Designing a nanobody against a Bacillota zinc-dependent hydrolase

The target is a Zn-dependent hydrolase from Bacillota, possibly just one domain of it. The site is a largely hydrophobic stretch of beta strands, flanked by helical surface. All structures and binding effects here are computed, and none has been checked by experiment.

Target sequence: MIVVVSINMKEFKIAAGPDIISRGFVYMRESGDLISEAQVLISKHLEKVLERKTNQWSEIKNEITETLAPFLYERTKRRPMILPIIMEI

Starting nanobody: QVQLQQSGGGLVQAGGSLRLSCAASGRTEDILYMGWFRQAPGKEREFVGGIIVDVGYATYADSVRGRFTISRDDAKATVYLQMNSLKPEDTAVYYCATLFEVDIISRAGNYQIWGQGTQVTVSS

Structure prediction before any mutation:
Amino acid sequence: MIVVVSINMKEFKIAAGPDIISRGFVYMRESGDLISEAQVLISKHLEKVLERKTNQWSEIKNEITETLAPFLYERTKRRPMILPIIMEI
Amino acid sequence: QVQLQQSGGGLVQAGGSLRLSCAASGRTEDILYMGWFRQAPGKEREFVGGIIVDVGYATYADSVRGRFTISRDDAKATVYLQMNSLKPEDTAVYYCATLFEVDIISRAGNYQIWGQGTQVTVSS
Repeated sequence: MIVVVSINMKEFKIAAGPDIISRGFVYMRESGDLISEAQVLISKHLEKVLERKTNQWSEIKNEITETLAPFLYERTKRRPMILPIIMEI
Repeated sequence: QVQLQQSGGGLVQAGGSLRLSCAASGRTEDILYMGWFRQAPGKEREFVGGIIVDVGYATYADSVRGRFTISRDDAKATVYLQMNSLKPEDTAVYYCATLFEVDIISRAGNYQIWGQGTQVTVSS
């Protein structure tokens, strides 16, 4: 599962996304609601982390995986690989 | 080991189109992302866009969104940059580059292997 997000580190804000790309049939059990809920959850957690205004990129990548993995396990009982892809603007 | 061979490029009038190619060879299965950058004289390399090779998901800088399209061949070894509605400010040397692990895709310094560069010149 791939998460694509654009971040402005001068303003410490999400500039675009997160977009979630699911791979293969095994990960296509989710409804549109599941993907939408995941996007909202990631956005909320990233916004909270970015309020510190001294973030390292590793913290941003880790927050995406640490937020999304438990959510997906609770909803699907699966632990897909999560690949955070970041575009700095 | 991965090697990148670029082709395409050249001189075109404003409003025209060009297609650039970036062929990867060697251990290509390890490539996560293929990026495109450009560098005009006296400027730093600028991110243009790229593609997540395994899934074919393309990303673009705002300056080229809607005009440029990035795709890959079925073997996932060649990436293409289709440039439409070209403007004189698109004039630059264009580079493709590879990213093997999760990182910030818009930073040239994160890329390990680079193509040789292809000149694109857009005249008015």

Residues are numbered sequentially along each chain, without an antibody numbering scheme. At the site, the target's strands supply I2, V4, I21 and L83 through E88, and its helices supply W57 and K61. Each round mutates the nanobody and compares the result with the incumbent, the best design so far.

Round 1. In CDR3, V102 rests against the target's L83 and P84. What does the extra carbon of V102I do? Prediction: A loss, so the starting design remains the incumbent. Isoleucine meets the same target residues as valine, and the contacts do not explain why it fares worse.

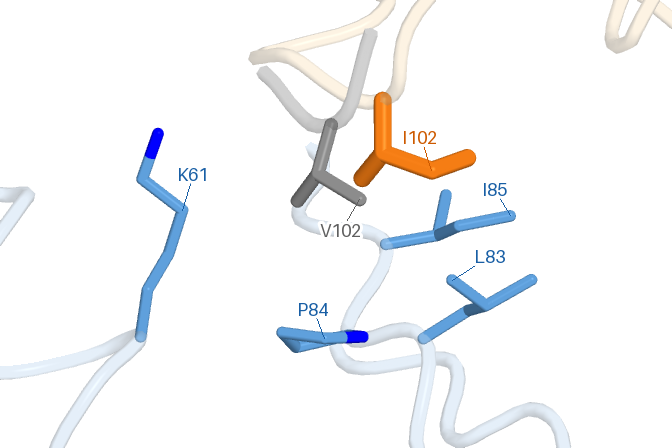
V102I is shown near the target's K61, L83, P84 and I85, with the old side chain gray, the new one orange and target residues blue. Throughout, dashed lines are the polar contacts of just the one model drawn; the text goes by what most predictions agree on, which may be fewer bonds.

Round 2. T59 in CDR2 only grazes the target's V4. How does T59F fare? Prediction: This is a gain, and the variant becomes the incumbent. The ring lies against the target's I85, probably covering hydrophobic surface that threonine cannot reach. Elsewhere, the binder's Y33 gains a hydrogen bond to the target's P84 backbone, binder I52 reaches target L83, and binder Y57 reaches target I2. These changes apparently outweigh the binder's loss of V55 contacts with target I2 and R23 and of the Y57 hydrogen bond to target D19.

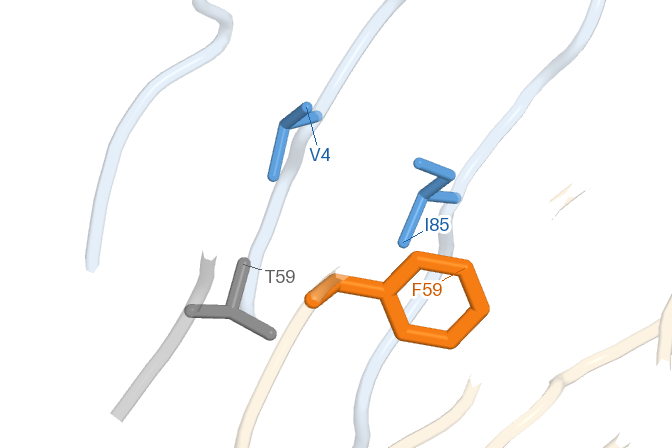
T59F is shown with the target's V4 and I85.

Round 3. F59 now covers the target's I85, while N110 in CDR3 has no lasting contact with the target. What follows from F59T/N110G? Prediction: A large loss follows. The nanobody settles in a different position, where T59 only brushes the target's V4 and M87 and G110 stays out of contact. The contacts that binder Y33, I52 and Y57 gained in round 2 disappear. Removing the ring probably contributes, but glycine may also loosen the loop, and the two effects are not separated.

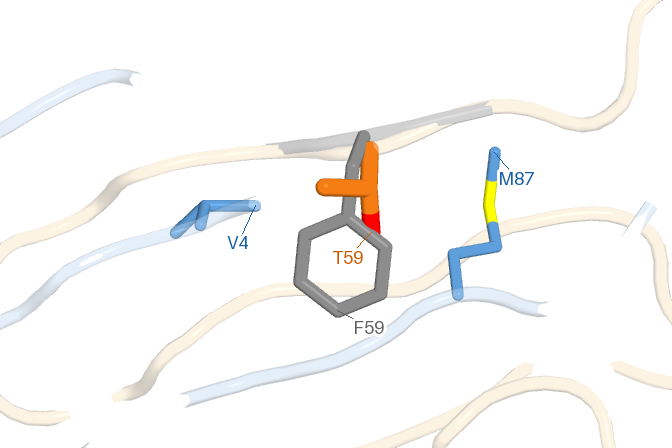
F59T is shown by the target's V4 and M87, with the old binder superimposed on the new pose.

Round 4. D103 in CDR3 forms a salt bridge with the target's K61. What happens with the polar but neutral side chain of D103Q? Prediction: The result is a large loss. Glutamine finds no stable partner, and the binder's I104 also loses touch with K61, although its V102 now meets that lysine. Losing the charge pair is the likely cause.

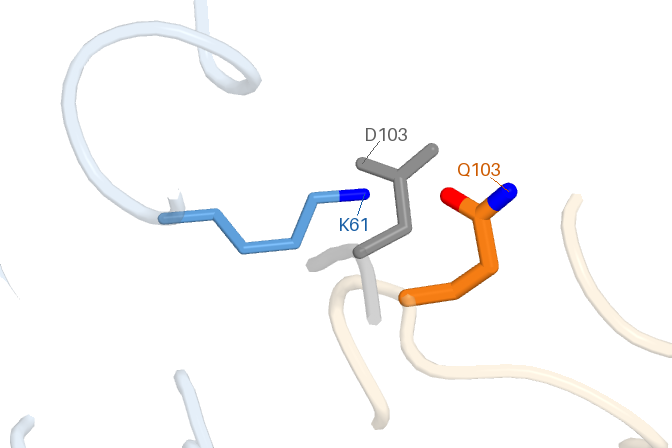
D103Q is shown beside the target's K61.

Round 5. I104 in CDR3 sits against the target's W57, K61 and I86, and the binder's F59 against target I85. What is the effect of F59T/I104R? Prediction: The pair brings a large loss. The binding position changes, R104 retains only the target's W57, and T59 makes marginal contact with target V4 and M87. Arginine plausibly suits a hydrophobic spot beside a lysine poorly, but F59T is also present, so the blame cannot be assigned.

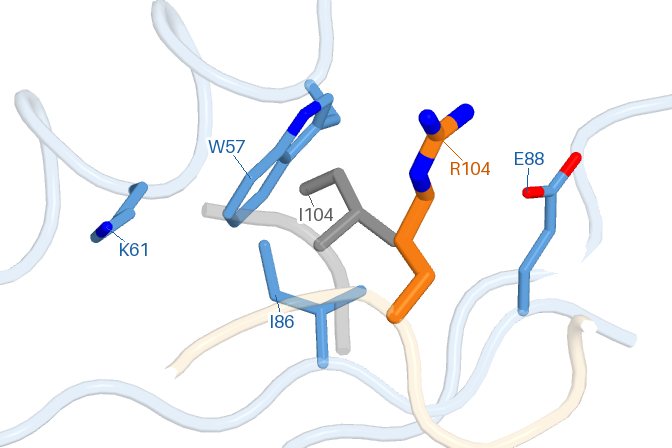
I104R is shown among the target's W57, K61, I86 and E88.

Round 6. The binder's Y57, in CDR2, spreads across the target's I2, V4, I21 and I85. What does removing its hydroxyl with Y57F do? Prediction: There is essentially no change, and the incumbent keeps its place. Phenylalanine gives up the target's V4 but holds I2, I21 and I85. The ring appears to do most of the work on this aliphatic patch.

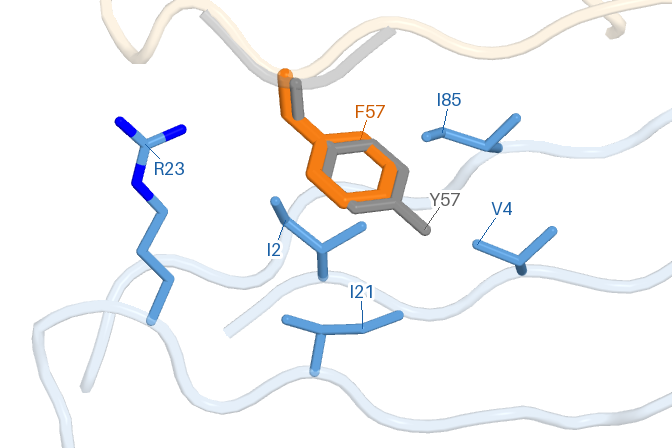
Y57F is shown with the target's I2, V4, I21, R23 and I85.

Round 7. Y33 in CDR1 hydrogen-bonds to the backbone of the target's P84, a residue that the binder's V102 also touches. How does Y33L/V102D compare? Prediction: It gives a large loss. D102 forms a salt bridge and a backbone hydrogen bond with the target's K61 and touches its L83 and P84. However, L33 makes no consistent contact, and the binder's I52 leaves target L83 and I85. Leucine cannot supply the tyrosine's hydrogen bond, a possible cause, though either mutation could be costly. New polar contacts do not guarantee a better design.

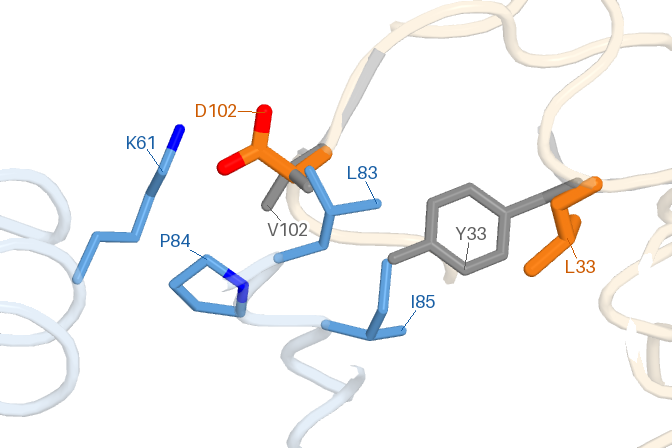
V102D and Y33L are shown near the target's K61, L83, P84 and I85, with the old binder overlaid on the new pose.

Round 8. I52 in CDR2 touches the target's I2, L83 and I85. I105 in CDR3 touches its I85 and M87 and makes a backbone-to-backbone hydrogen bond with its I86. What comes of shrinking both with I52T/I105V? Prediction: A gain makes this the new incumbent, carrying F59, T52 and V105. T52 keeps the target's L83 and I85, while V105 keeps only the backbone bond. Binder Y33 now reaches target L83, binder V55 reaches target I2, and binder F59 reaches target M87. Smaller side chains may let their neighbors settle closer, but neither mutation can be credited alone.

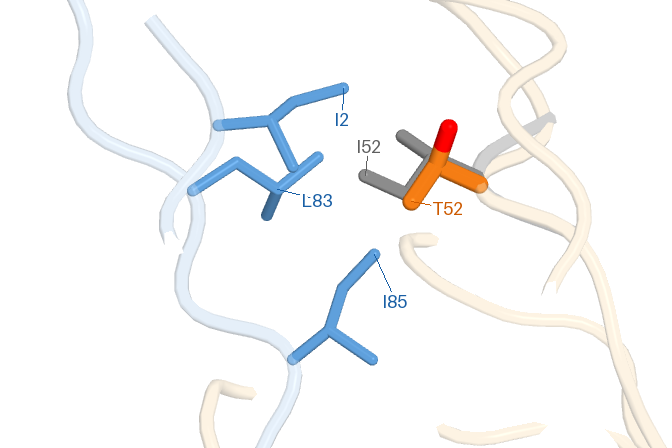
I52T is shown with the target's I2, L83 and I85.

Round 9. The binder's D103 still pairs with the target's K61. What does trimming it with D103A do? Prediction: This is a loss, though a smaller one than glutamine causes in the earlier incumbent. Alanine just skims the target's I86 and cannot form the salt bridge. Both neutral replacements point to a role for the negative charge.

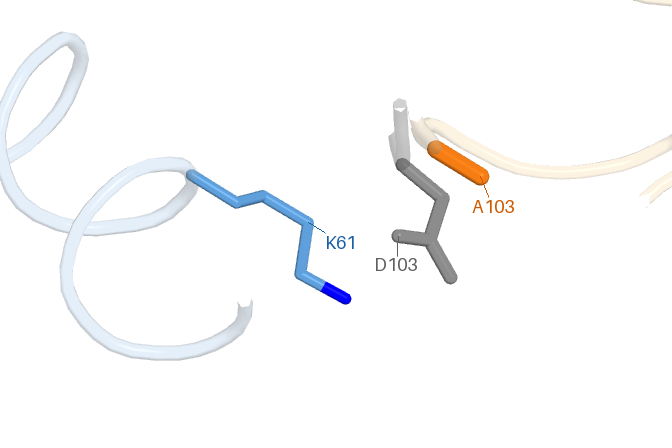
D103A is shown beside the target's K61.

Round 10. S106 in CDR3 touches the target's M87 and hydrogen-bonds to the backbone of its E88. What is the outcome of S106V? Prediction: The loss is large, and the modeled complex is too uncertain for its contacts to be read. Valine has no hydroxyl and adds a branch close to the backbone, either of which could disturb the fit along the target strand.

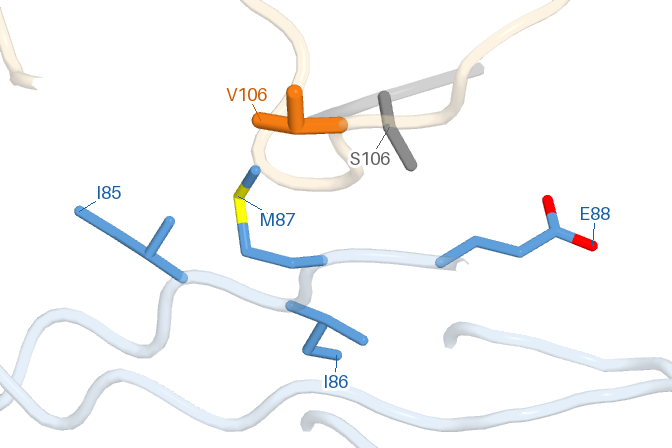
S106V is shown with the target's I85, I86, M87 and E88.

Round 11. The binder's V105 is hydrogen-bonded, main chain to main chain, with the target's I86. How does V105P fare? Prediction: It suffers a large loss. Proline touches the target's I85, but the backbone bond is gone, and the hydrogen bond of binder S106 moves from the backbone of target E88 to that of I86. Proline lacks an amide hydrogen and restricts the main chain, which probably spoils the strand-like pairing.

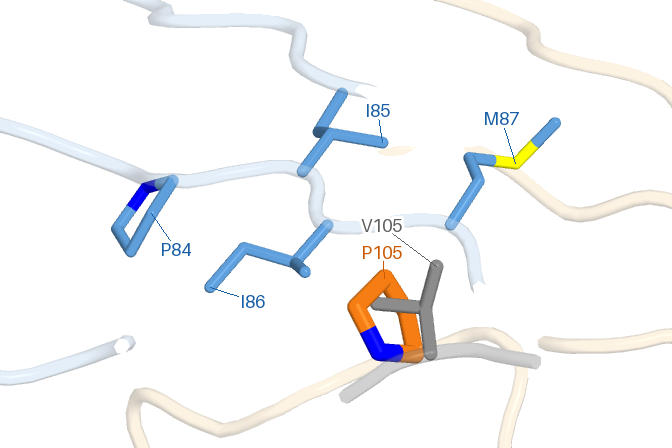
V105P is shown along the target's P84, I85, I86 and M87.

Round 12. The binder's Y33 leans on the target's L83 and hydrogen-bonds to its P84 backbone. What does Y33F do? Prediction: Expect a large loss. The ring meets the target's I85 instead, with neither of its former contacts, and binder Y57 loses target V4 and I85. Since only the hydroxyl is removed, its hydrogen bond probably helps hold the interface in place. The same chemical change is neutral at binder position 57, where the incumbent's tyrosine makes no such bond.

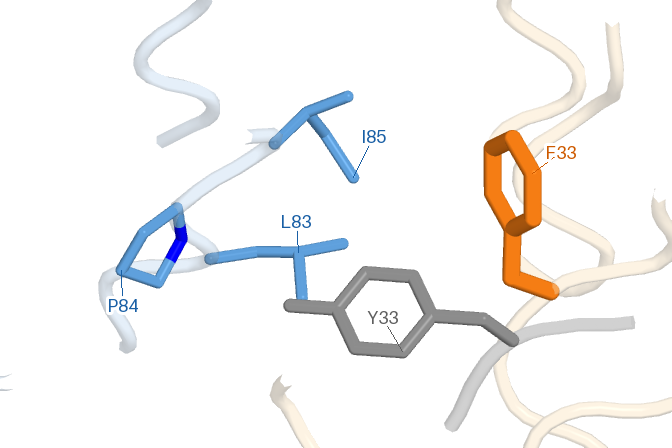
Y33F is shown with the target's L83, P84 and I85.

Round 13. The binder's I104 lies against the target's W57 and I86. What happens with its isomer, in I104L? Prediction: The swap is a loss. Leucine touches the same residues, so the contacts offer no explanation. Isoleucine's beta branch may better suit an extended backbone, but that is conjecture.

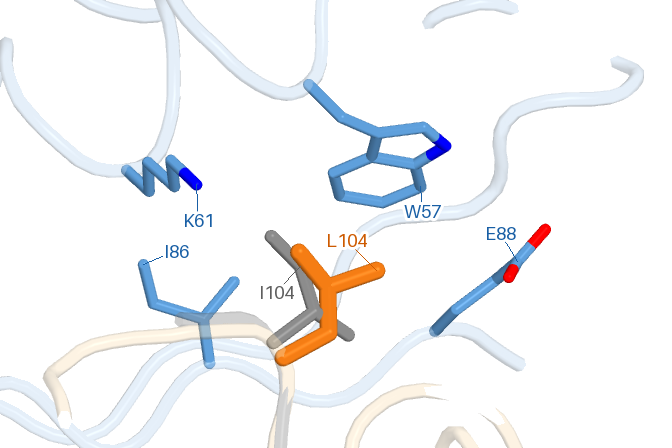
I104L is shown among the target's W57, K61, I86 and E88.

Round 14. The binder's Y57 covers the target's I2, V4, I21 and I85, with the target's R23 nearby. What is the effect of Y57E? Prediction: A large loss results. Glutamate forms a salt bridge with R23 and keeps I2 and I21, but gives up V4 and I85. The binder's Y33 also loses its hydrogen bond. A charge pair seems a poor trade for a ring over this hydrophobic surface.

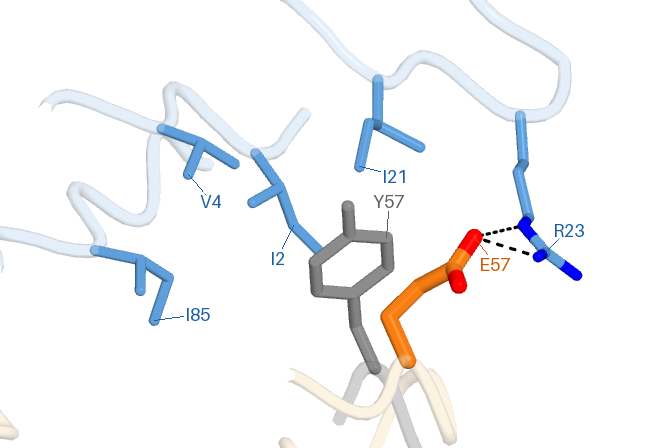
Y57E is shown with the target's I2, V4, I21, R23 and I85.

Round 15. The binder's Y33 engages the target's L83 and P84, and its F59 covers target I85 and M87. How does Y33H/F59Q compare? Prediction: Together they cause a large loss. H33 makes no persistent contact, and Q59 keeps only the target's I85. Histidine may be too short to replace the tyrosine's hydrogen bond, and glutamine offers less hydrophobic surface, but their separate costs are unknown.

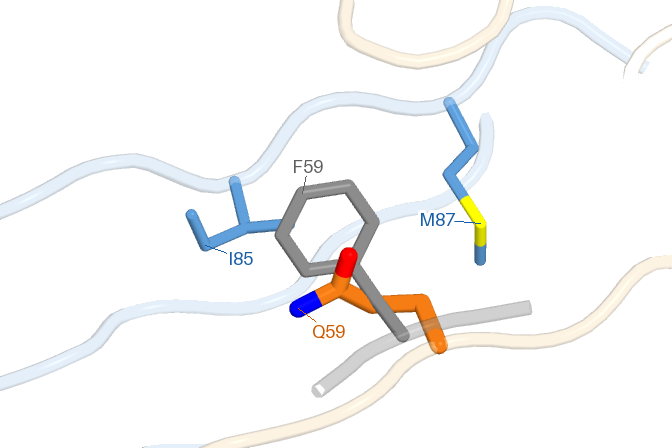
F59Q is shown with the target's I85 and M87.

Round 16. Binder Y33 contacts the target's L83 and P84, and binder Y57 its I2, V4, I21 and I85. What comes of Y33M/Y57W? Prediction: This combination yields a large loss. Methionine scarcely reaches the target's I85, and the new tryptophan retains only target I2 and I21. The missing hydrogen bond at position 33 could account for the result, so tryptophan's own effect remains uncertain.

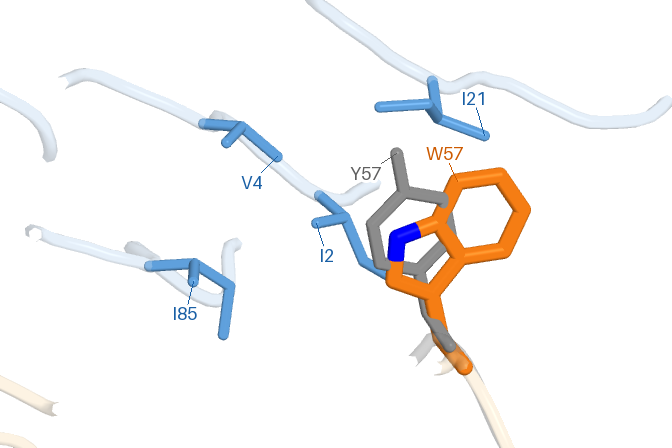
Y57W is shown with the target's I2, V4, I21 and I85.

Round 17. The binder's V105 engages the target through its backbone bond with I86. What does the larger side chain of V105F do? Prediction: It produces a large loss. The nanobody is repositioned, F105 has no dependable contact, and binder R107 leaves the target's W57. The ring is probably too bulky for a place where valine and isoleucine both allow the backbones to meet.

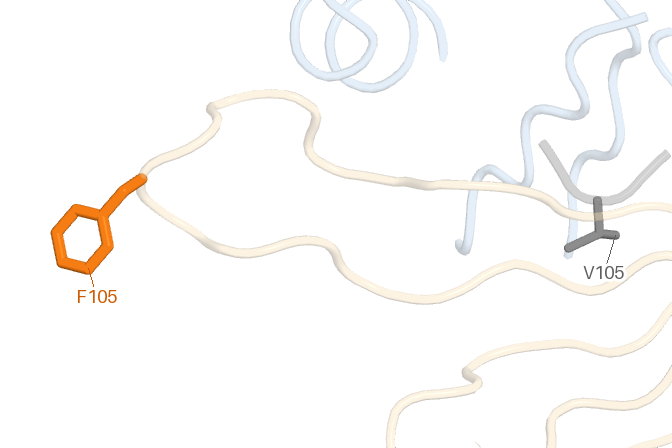
V105F is shown with the old binder superimposed on the new pose and no target residue near enough to draw.

Round 18. The binder's D103 pairs with the target's K61, while R107 in CDR3 lies against target W57 and forms a salt bridge with target E88. What follows from D103S/R107F? Prediction: The outcome is a large loss, with no trustworthy placement of the nanobody. Neither replacement can form a salt bridge, which is a plausible cause. Other neutral residues at 103 already hurt, so the share due to R107F is unknown.

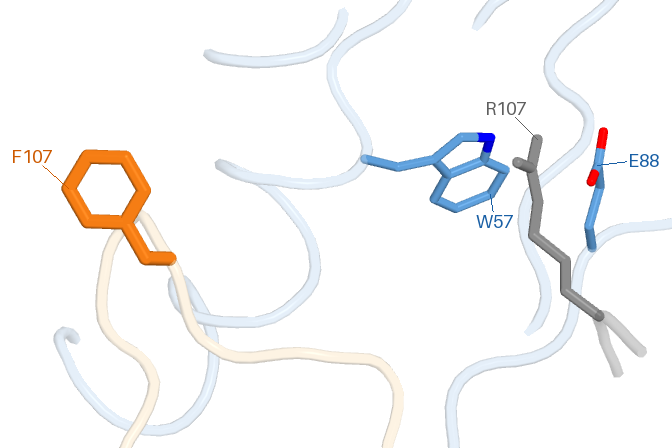
R107F is shown by the target's W57 and E88, with the variant overlaid on the earlier design's pose.

The best design overall is the incumbent from round 8, which carries I52T/T59F/I105V. It shows a large predicted gain over the start, and its interface is modeled with confidence.

Final nanobody: QVQLQQSGGGLVQAGGSLRLSCAASGRTEDILYMGWFRQAPGKEREFVGGITVDVGYAFYADSVRGRFTISRDDAKATVYLQMNSLKPEDTAVYYCATLFEVDIVSRAGNYQIWGQGTQVTVSS

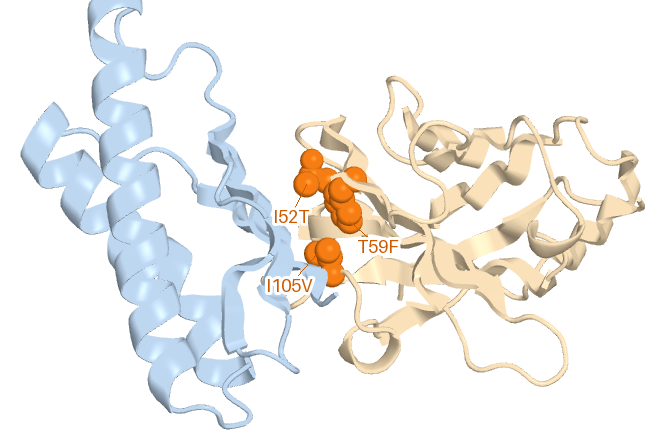
The whole final complex is shown with the target pale blue, the binder pale orange and the side chains that differ from the start as orange spheres.

The predictions favor a binder that runs its CDR3 along the target's I86 to E88. That calls for a modest aliphatic residue at binder position 105, such as valine, whose backbone can pair with the target strand, and serine at 106. Valine is preferred to isoleucine at 102, and isoleucine to leucine at 104. Aspartate at 103 suits the target's K61. Arginine at 107 complements the target's W57 and E88, though it is never changed alone.

Over the target's hydrophobic strands, the predictions favor tyrosine or phenylalanine at binder position 57 and phenylalanine at 59, with framework F47 also touching target M87. Threonine at 52 is supported only in combination with V105. Position 33 calls for tyrosine, whose hydroxyl appears to anchor it to the target's P84 backbone. The changes to avoid are removing that hydroxyl, neutralizing D103, putting proline or a bulky ring at 105, placing valine at 106, and trading the ring at 57 for a salt bridge.